# Substitutions in a nanobody against a DUF6881 protein

Our target is the DUF6881 domain-containing protein from *Naumannella halotolerans*.

Target sequence: MAKANHYIRVRWIHEYEELPVELYSELDSQGWELRKVEVFAGGRSQAADAYGGAGDTRLGGEPVLPIDEIALDPQFKPEFVDRREFEDAWRCARRSVARWAS

Starting nanobody, numbered sequentially along the chain: QVQLQESGGGLVQAGGSLRLSCAASGRTSSIKAVGWFRQAPGKEREFVAAIFVVLGVMKYVDSVKGRFTISRDNSKNTVYLEMNSLKPEDTAVYYCGAGGTGFDDIMSEKSYTYWGQGTQVTVSS

This is the structural model for those sequences.
């Protein structure tokens, strides 16, 4: 049986307002992103799924590395989170202007 | 220790499309980000788009949003720039750059240690 989806949060330590400071990912059993939330300084957030995303936010084209490999770079502080924490971030991001221009 | 080779440039009519490739070789595991920059005659090199390798974070300059798409194929150590709806003002030499383990501003050319030699894109009206 396929393993259930899992969820991670990655804090990203840097000083640039154009890059997210925190990312939430819903991942399948092989590490592919199903949904993603990018959180920027000041609390603005943008969501993406298979159909697109807000702003520059898009799903990655490769599986996300295992959490312990992400953590090898000290600018990243990854951790597993439960579905509820992911869904809260997702809903918050979707409440902002969610239309994507084409 | 990283070599970058751009390809895919050429002459295209306005409204047309091109796909640029940036193939990386050498110690590619140290690459944190790959960016595309462009330089038109008489102008400074400007940021176009970048992709951050670890989490797939992507950024674009406003003038190309919706028209250009950056992507990466890790199995080929290659980053692509799909350019659609090209305009004469997109005419430039396009360079790919790769950033190493020290992370700086992904949109600044100073954050990139390794550079390709460039590929010319010319968009005629």
């Amino acid at each position: 049986m396929a393993k259930a989806n899992h969820y991670i949060r990655v804090r990203w330590i840097h000083e640039y307002e154009e890059l997210p400071v925190e990312l939430y990912s819903e991942l399948d059993s092989q590490g592919w992103e199903l949904r993603k939330v990018e959180v920027f300084a000041g609390g603005r957030s943008q969501a993406a799924d298979a159909y697109g995303g807000a702003g520059d936010t898009r799903l990655g084209g490769e599986p996300v590395l295992p959490i312990d490999e992400i953590a090898l770079d000290p600018q990243f502080k990854p951790e597993f989170v439960d579905r509820r924490e992911f869904e809260d971030a997702w809903r918050c991001a979707r409440r902002s202007v969610a239309r994507w221009a084409s | 220790q990283v070599q970058l080779q751009e390809s895919g440039g050429g002459l295209v009519q306005a409204g047309g499309s091109l796909r640029l490739s940036c193939a990386a070789s050498g110690r590619t595991s140290s690459i944190k980000a790959v960016g595309w920059f462009r330089q038109a005659p008489g102008k400074e090199r400007e940021f176009v788009a970048a992709i951050f390798v670890v989490l797939g974070v992507m950024k674009y300059v406003d003038s190309v949003k919706g028209r250009f798409t950056i992507s990466r194929d890790n199995s080929k150590n290659t980053v692509y720039l799909e350019m659609n709806s090209l305009k004469p003002e997109d005419t430039a030499v396009y360079y790919c750059g790769a950033g190493g383990t020290g992370f700086d501003d992904i949109m600044s050319e100073k954050s990139y240690t390794y550079w390709g030699q460039g590929t010319q894109v010319t968009v005629s009206s």

Every structure and binding outcome here is a model's prediction, presumably a sensible guess but not a measurement.

## Trial 1: p.Val57Ser and p.Asp105Asn

We begin with p.Val57Ser in CDR2 and p.Asp105Asn in CDR3, and the model finds the pair less likely to bind. Val57 rests against the target's Trp12 and Pro20; serine trades that for a hydrogen bond to target Glu38. Asn105 loses aspartate's backbone hydrogen bond and close contact with target Tyr16. Hydrogen bonds from binder Leu55 to target Lys36 and binder Lys59 to target Glu18 also disappear. We cannot yet divide the blame, and the starting sequence remains our working design.

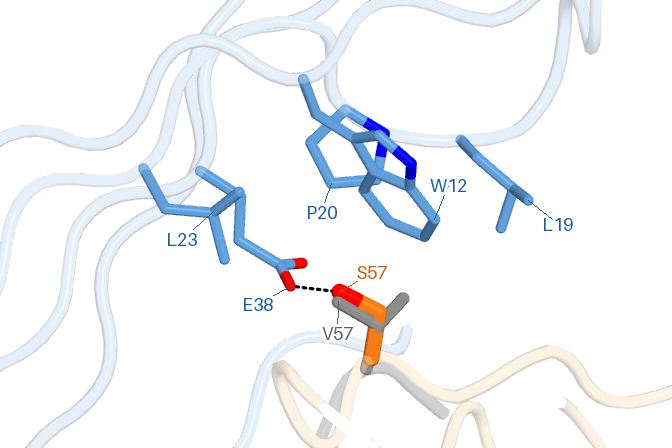
The p.Val57Ser site near target Trp12, Pro20 and Glu38, with the old side chain gray, the new one orange and target residues blue. Each close-up shows one of several predicted models, with close polar atoms joined by dashes; some don't hold up in repeat predictions, and the text doesn't count them.

## Trial 2: p.Lys32Ser and p.Val54Pro

Combining p.Lys32Ser in CDR1 with p.Val54Pro in CDR2 makes binding less likely, by the model. Serine, short and uncharged, cannot reproduce lysine's salt bridge to target Asp73. Val54 touches both Ile70 and Phe76 of the target, while proline keeps only Phe76. Either loss could matter, and we keep neither substitution.

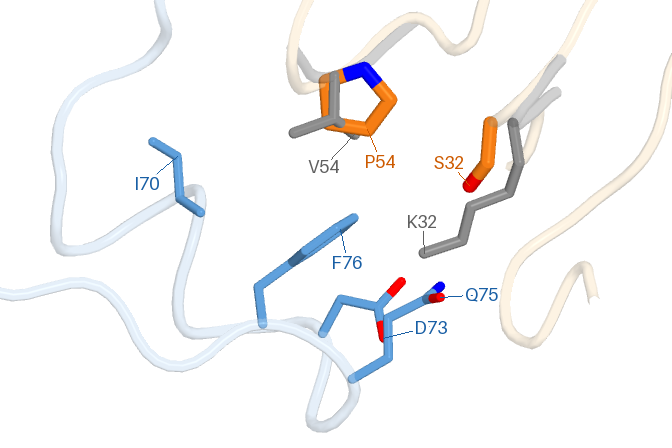
The p.Val54Pro and p.Lys32Ser sites with target Ile70, Asp73 and Phe76.

## Trial 3: p.Asp105Asn

On its own, p.Asp105Asn leaves the predicted chance of binding about the same. Like aspartate, asparagine lies against target Tyr16 and hydrogen-bonds to it, so the negative charge seems dispensable. That points to Ser57 as the likelier culprit in the first trial. The working design keeps Asp105.

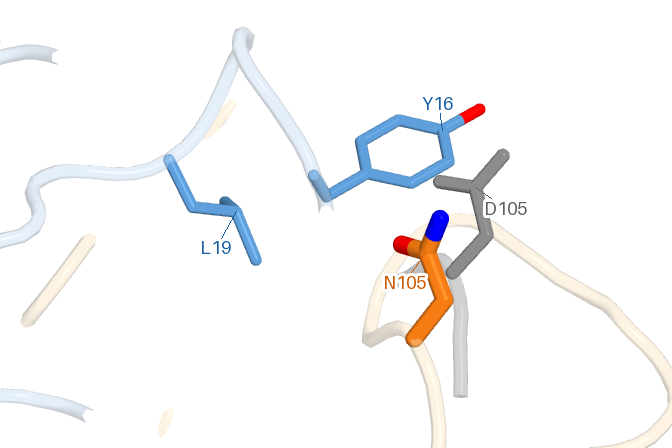
The p.Asp105Asn site with target Tyr16 and Leu19.

## Trial 4: p.Phe52Asn

With p.Phe52Asn in CDR2, the nanobody is about as likely to bind, by the model. Phenylalanine spans the target's Trp12 and Phe76; the smaller asparagine reaches only Trp12. Binder Leu55 also loses its bond to target Lys36, and binder Phe103 its contact with target Gln75. The contacts don't explain why this costs so little. Phe52 stays.

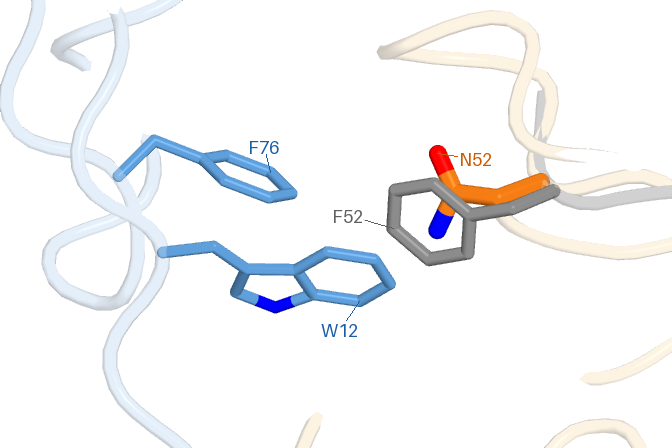
The p.Phe52Asn site with target Trp12 and Phe76.

## Trial 5: p.Met58Thr

Next comes p.Met58Thr in CDR2, which the model rates less likely to bind. Long, flexible methionine lies along the target's Arg58. Threonine gives this up and hydrogen-bonds to the backbone of target Asp56, apparently a poor exchange. We retain methionine.

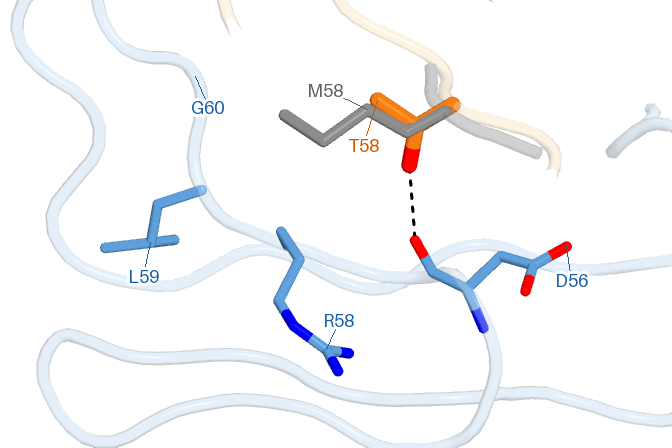
The p.Met58Thr site with target Asp56 and Arg58.

## Trial 6: p.Val54Ile and p.Asp105Asn

Pair p.Val54Ile with p.Asp105Asn, and the modelled likelihood of binding hardly moves. Isoleucine holds target Ile70 but lets go of Phe76. Asn105 now has no lasting target contact, and binder Phe103 leaves target Gln75. Position 54 seems to tolerate another branched aliphatic residue, but neither substitution is carried forward.

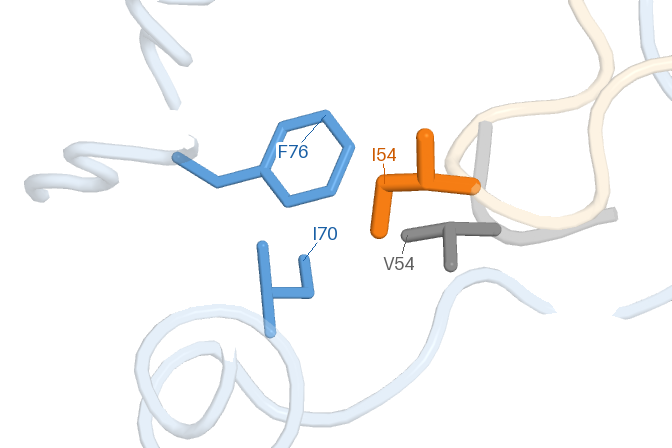
The p.Val54Ile site with target Ile70 and Phe76.

## Trial 7: p.Leu55Phe and p.Val57Ile

The CDR2 pair p.Leu55Phe and p.Val57Ile is far less likely to bind, by the model. Leu55 ordinarily nestles among target Val10, Leu23 and Phe76, with Val57 against Trp12 and Pro20. After both grow, the model cannot place the nanobody reliably, so we have no new contacts to read. Crowding is plausible, though we cannot say at which position. Both substitutions are dropped.

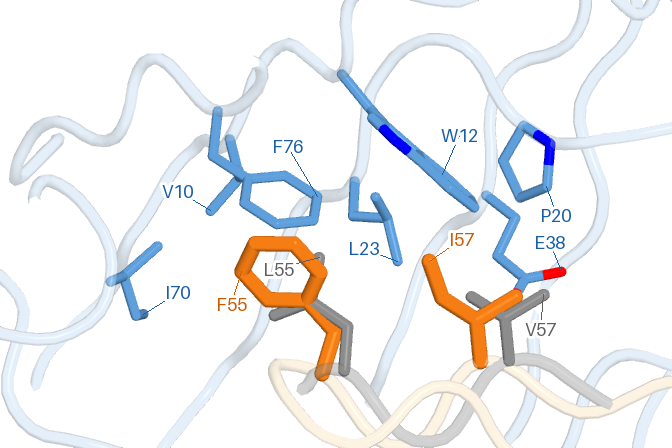
The p.Leu55Phe and p.Val57Ile sites with target Val10, Trp12, Pro20, Leu23 and Phe76.

## Trial 8: p.Asp104Ile and p.Asp105Leu

In CDR3, p.Asp104Ile with p.Asp105Leu lowers the predicted likelihood of binding. Asp104 only grazes target Tyr16, and isoleucine merely brushes Tyr16 and Leu19. Leu105 stays against Tyr16 without the backbone hydrogen bond. The links from binder Leu55 to target Lys36 and binder Phe103 to target Gln75 go too. The added hydrophobic surface seems to find little to cover, and we keep both aspartates.

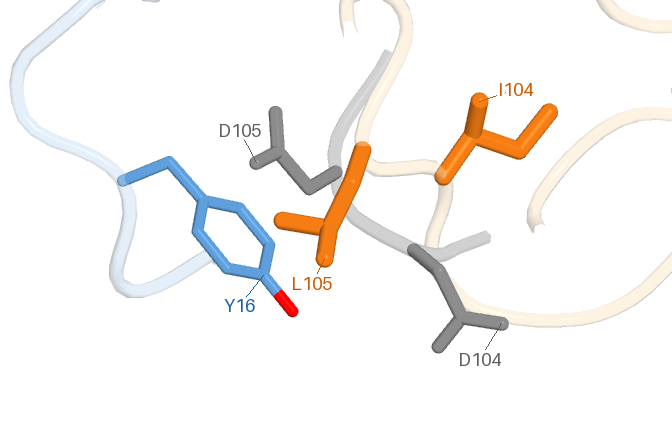
The p.Asp105Leu and p.Asp104Ile sites with target Tyr16.

## Trial 9: p.Val54Trp

By the model, p.Val54Trp is less likely to bind. Tryptophan keeps valine's target partners, Ile70 and Phe76, and adds Val64 and Leu65. But binder Lys59 loses its hydrogen bond to the backbone of target Glu18. Perhaps the large ring shifts the whole loop, so that touching more of the target gives a poorer fit. Valine stays.

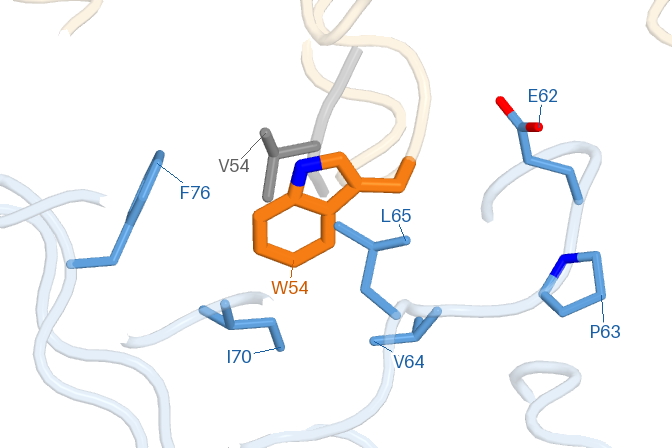
The p.Val54Trp site with target Val64, Leu65, Ile70 and Phe76.

## Trial 10: p.Phe52Asn and p.Val57Ser

Together, p.Phe52Asn and p.Val57Ser leave the nanobody far less likely to bind, by the model. No dependable arrangement of the complex emerges. Notice that Phe52 and Val57 both cover target Trp12. Asn52 is tolerated alone, so making both residues small and polar may remove too much of that cover. The working design is unchanged.

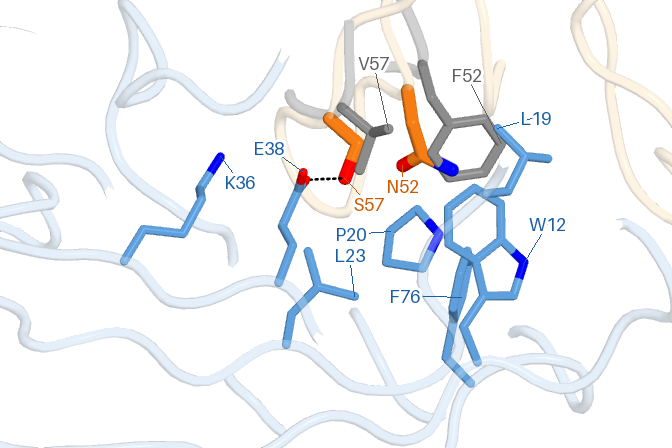
The p.Val57Ser and p.Phe52Asn sites with target Trp12, Pro20 and Phe76.

## Trial 11: p.Gly56Asn

The CDR2 substitution p.Gly56Asn is more likely to bind, by the model. Glycine, lacking a side chain, only skims target Lys36 and Arg58. Asparagine hydrogen-bonds to target Glu33 and the backbone of Glu62, makes a backbone hydrogen bond with Lys36, and rests on Gly60. Its amide can both donate and accept hydrogen bonds, which probably suits this polar patch. Although binder Met58 eases away from target Arg58, Asn56 joins the working design.

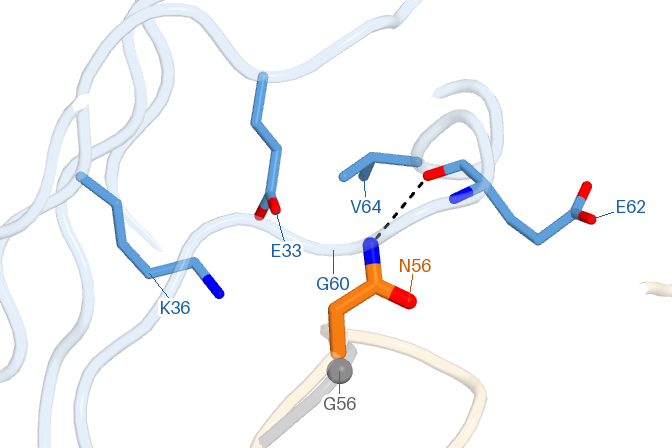
The p.Gly56Asn site with target Glu33, Lys36, Gly60 and Glu62.

## Trial 12: p.Met58His

On this background, p.Met58His makes no real difference to the predicted chance of binding. Methionine now sits only loosely by target Asp56 and Arg58 through Gly60. Histidine restores close contact with Arg58, so that contact alone seems to buy little. We keep Met58.

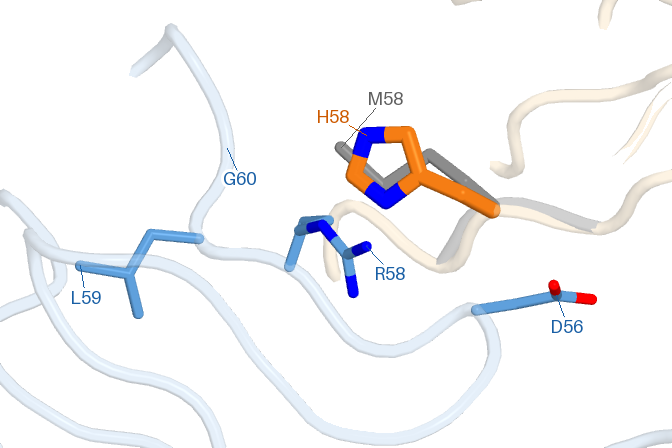
The p.Met58His site with target Asp56, Arg58, Leu59 and Gly60.

## Trial 13: p.Val54Tyr and p.Met58Leu

The model judges p.Val54Tyr with p.Met58Leu less likely to bind. Tyrosine keeps target Phe76 but exchanges Ile70 for Leu65, while leucine closes up to target Arg58. The tryptophan result makes the aromatic ring at 54 a suspect, though neither substitution is isolated here. Neither is adopted.

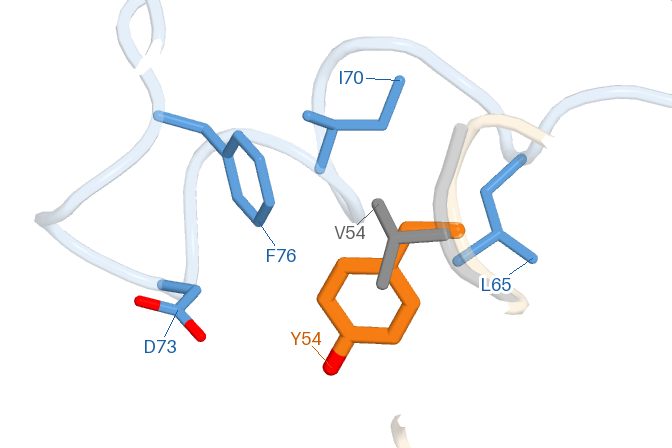
The p.Val54Tyr site with target Leu65, Ile70 and Phe76.

## Trial 14: p.Met58Trp

With p.Met58Trp, binding becomes far less likely, by the model. Where methionine sits loosely, tryptophan presses against target Arg58, Leu59 and Gly60, and binder Leu55 gains target Trp12. But look at the neighbors: binder Asn56 loses its bond to target Glu33, and framework Tyr60 loses both its backbone hydrogen bond and its packing with target Asp56. The bulky ring presumably pries these contacts apart. Methionine remains.

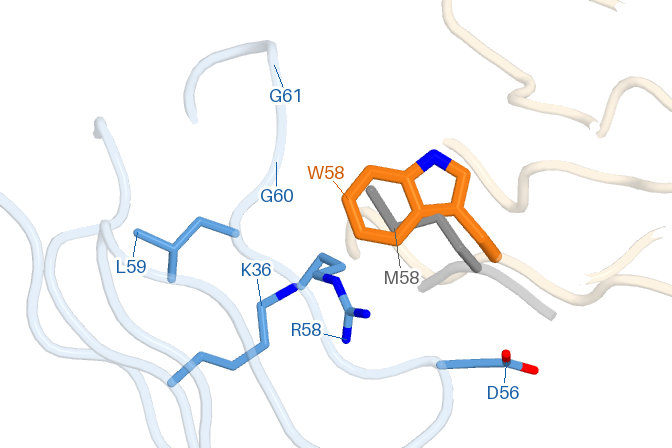
The p.Met58Trp site with target Asp56, Arg58, Leu59 and Gly60.

## Trial 15: p.Phe52Asn and p.Asp104Ile

Bringing together p.Phe52Asn and p.Asp104Ile makes the nanobody more likely to bind, by the model. Asn52 keeps phenylalanine's contact with target Trp12. Where Asp104 only skirts target Tyr16, isoleucine settles against Trp12, His14 and Tyr16, rings that suit a hydrophobic partner. Binder Leu55 gains target Trp12 and binder Met58 regains target Arg58, while binder Lys59 loses a salt bridge to target Asp56.

Ile104 finds no such seat in trial 8, so context matters; perhaps the smaller residue at 52 makes room. We cannot credit either substitution alone, and both enter the working design.

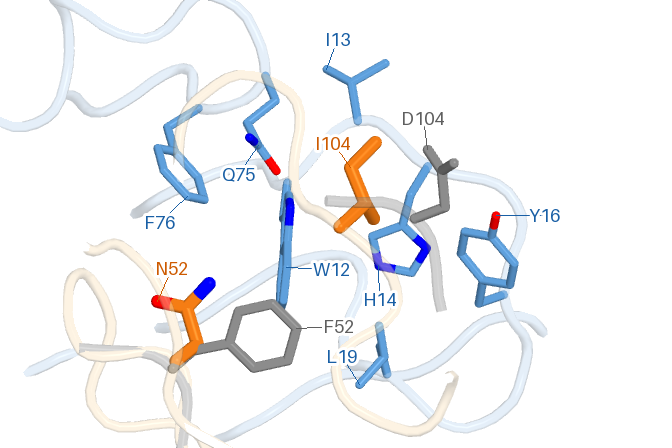
The p.Asp104Ile and p.Phe52Asn sites with target Trp12, His14 and Tyr16.

## Trial 16: p.Val57Thr and p.Ile104Val

For p.Val57Thr with p.Ile104Val, the prediction is a nanobody less likely to bind. Threonine preserves valine's contacts with target Trp12 and Pro20 and adds a hydrogen bond to Glu38. The shorter Val104 keeps target His14 and Tyr16 but misses Trp12. Binder Lys59 gains contact with target Glu18 and recovers its salt bridge to target Asp56. Weaker hydrophobic cover of Trp12, from either substitution, may outweigh these gains. Both are set aside.

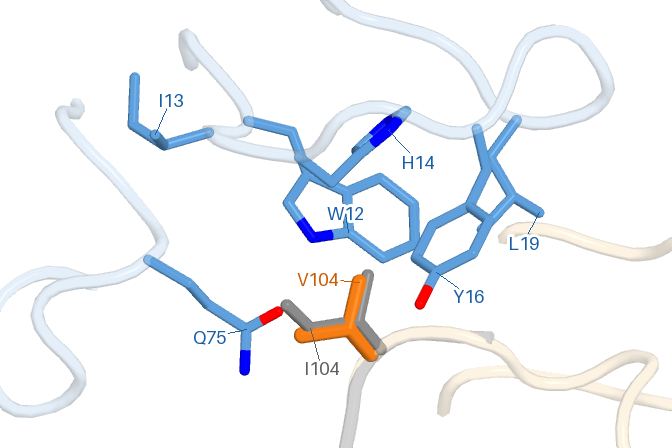
The p.Ile104Val site with target Trp12, His14 and Tyr16.

## The resulting design

The best design overall carries p.Phe52Asn, p.Gly56Asn and p.Asp104Ile. By the model, it is far more likely to bind than the starting nanobody, and its interface is predicted with confidence.

Final sequence: QVQLQESGGGLVQAGGSLRLSCAASGRTSSIKAVGWFRQAPGKEREFVAAINVVLNVMKYVDSVKGRFTISRDNSKNTVYLEMNSLKPEDTAVYYCGAGGTGFIDIMSEKSYTYWGQGTQVTVSS

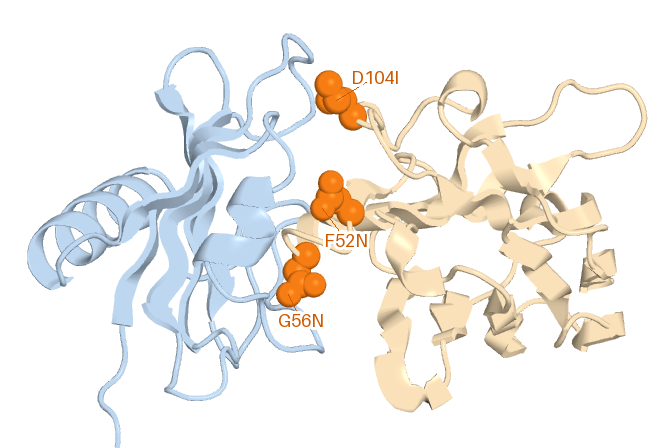
The whole final complex, with the target pale blue, the binder pale orange and side chains that differ from the start as orange spheres.

## What this target wants

The predictions favor a close hydrophobic fit around target Trp12, supplied by binder Leu55, Val57 and Ile104, with Asn52 alongside. Leu55 also reaches target Val10, Leu23 and Phe76. Binder position 54 does best with a branched aliphatic residue against target Ile70.

Around that core, they favor polar anchors: binder Asn56 for target Glu33, Lys36 and Glu62, and framework Tyr60 and Lys65 for target Asp56, though those framework positions are never varied. Methionine or histidine serves at binder position 58, and position 105 seems not to need its charge.

The predictions disfavor large aromatics at 54, threonine or tryptophan at 58, and enlarging 55 and 57 together. Every variant with a hydroxyl at 57 also fares worse, though always alongside another substitution. Extra contacts look worthwhile only when the neighboring fit survives them.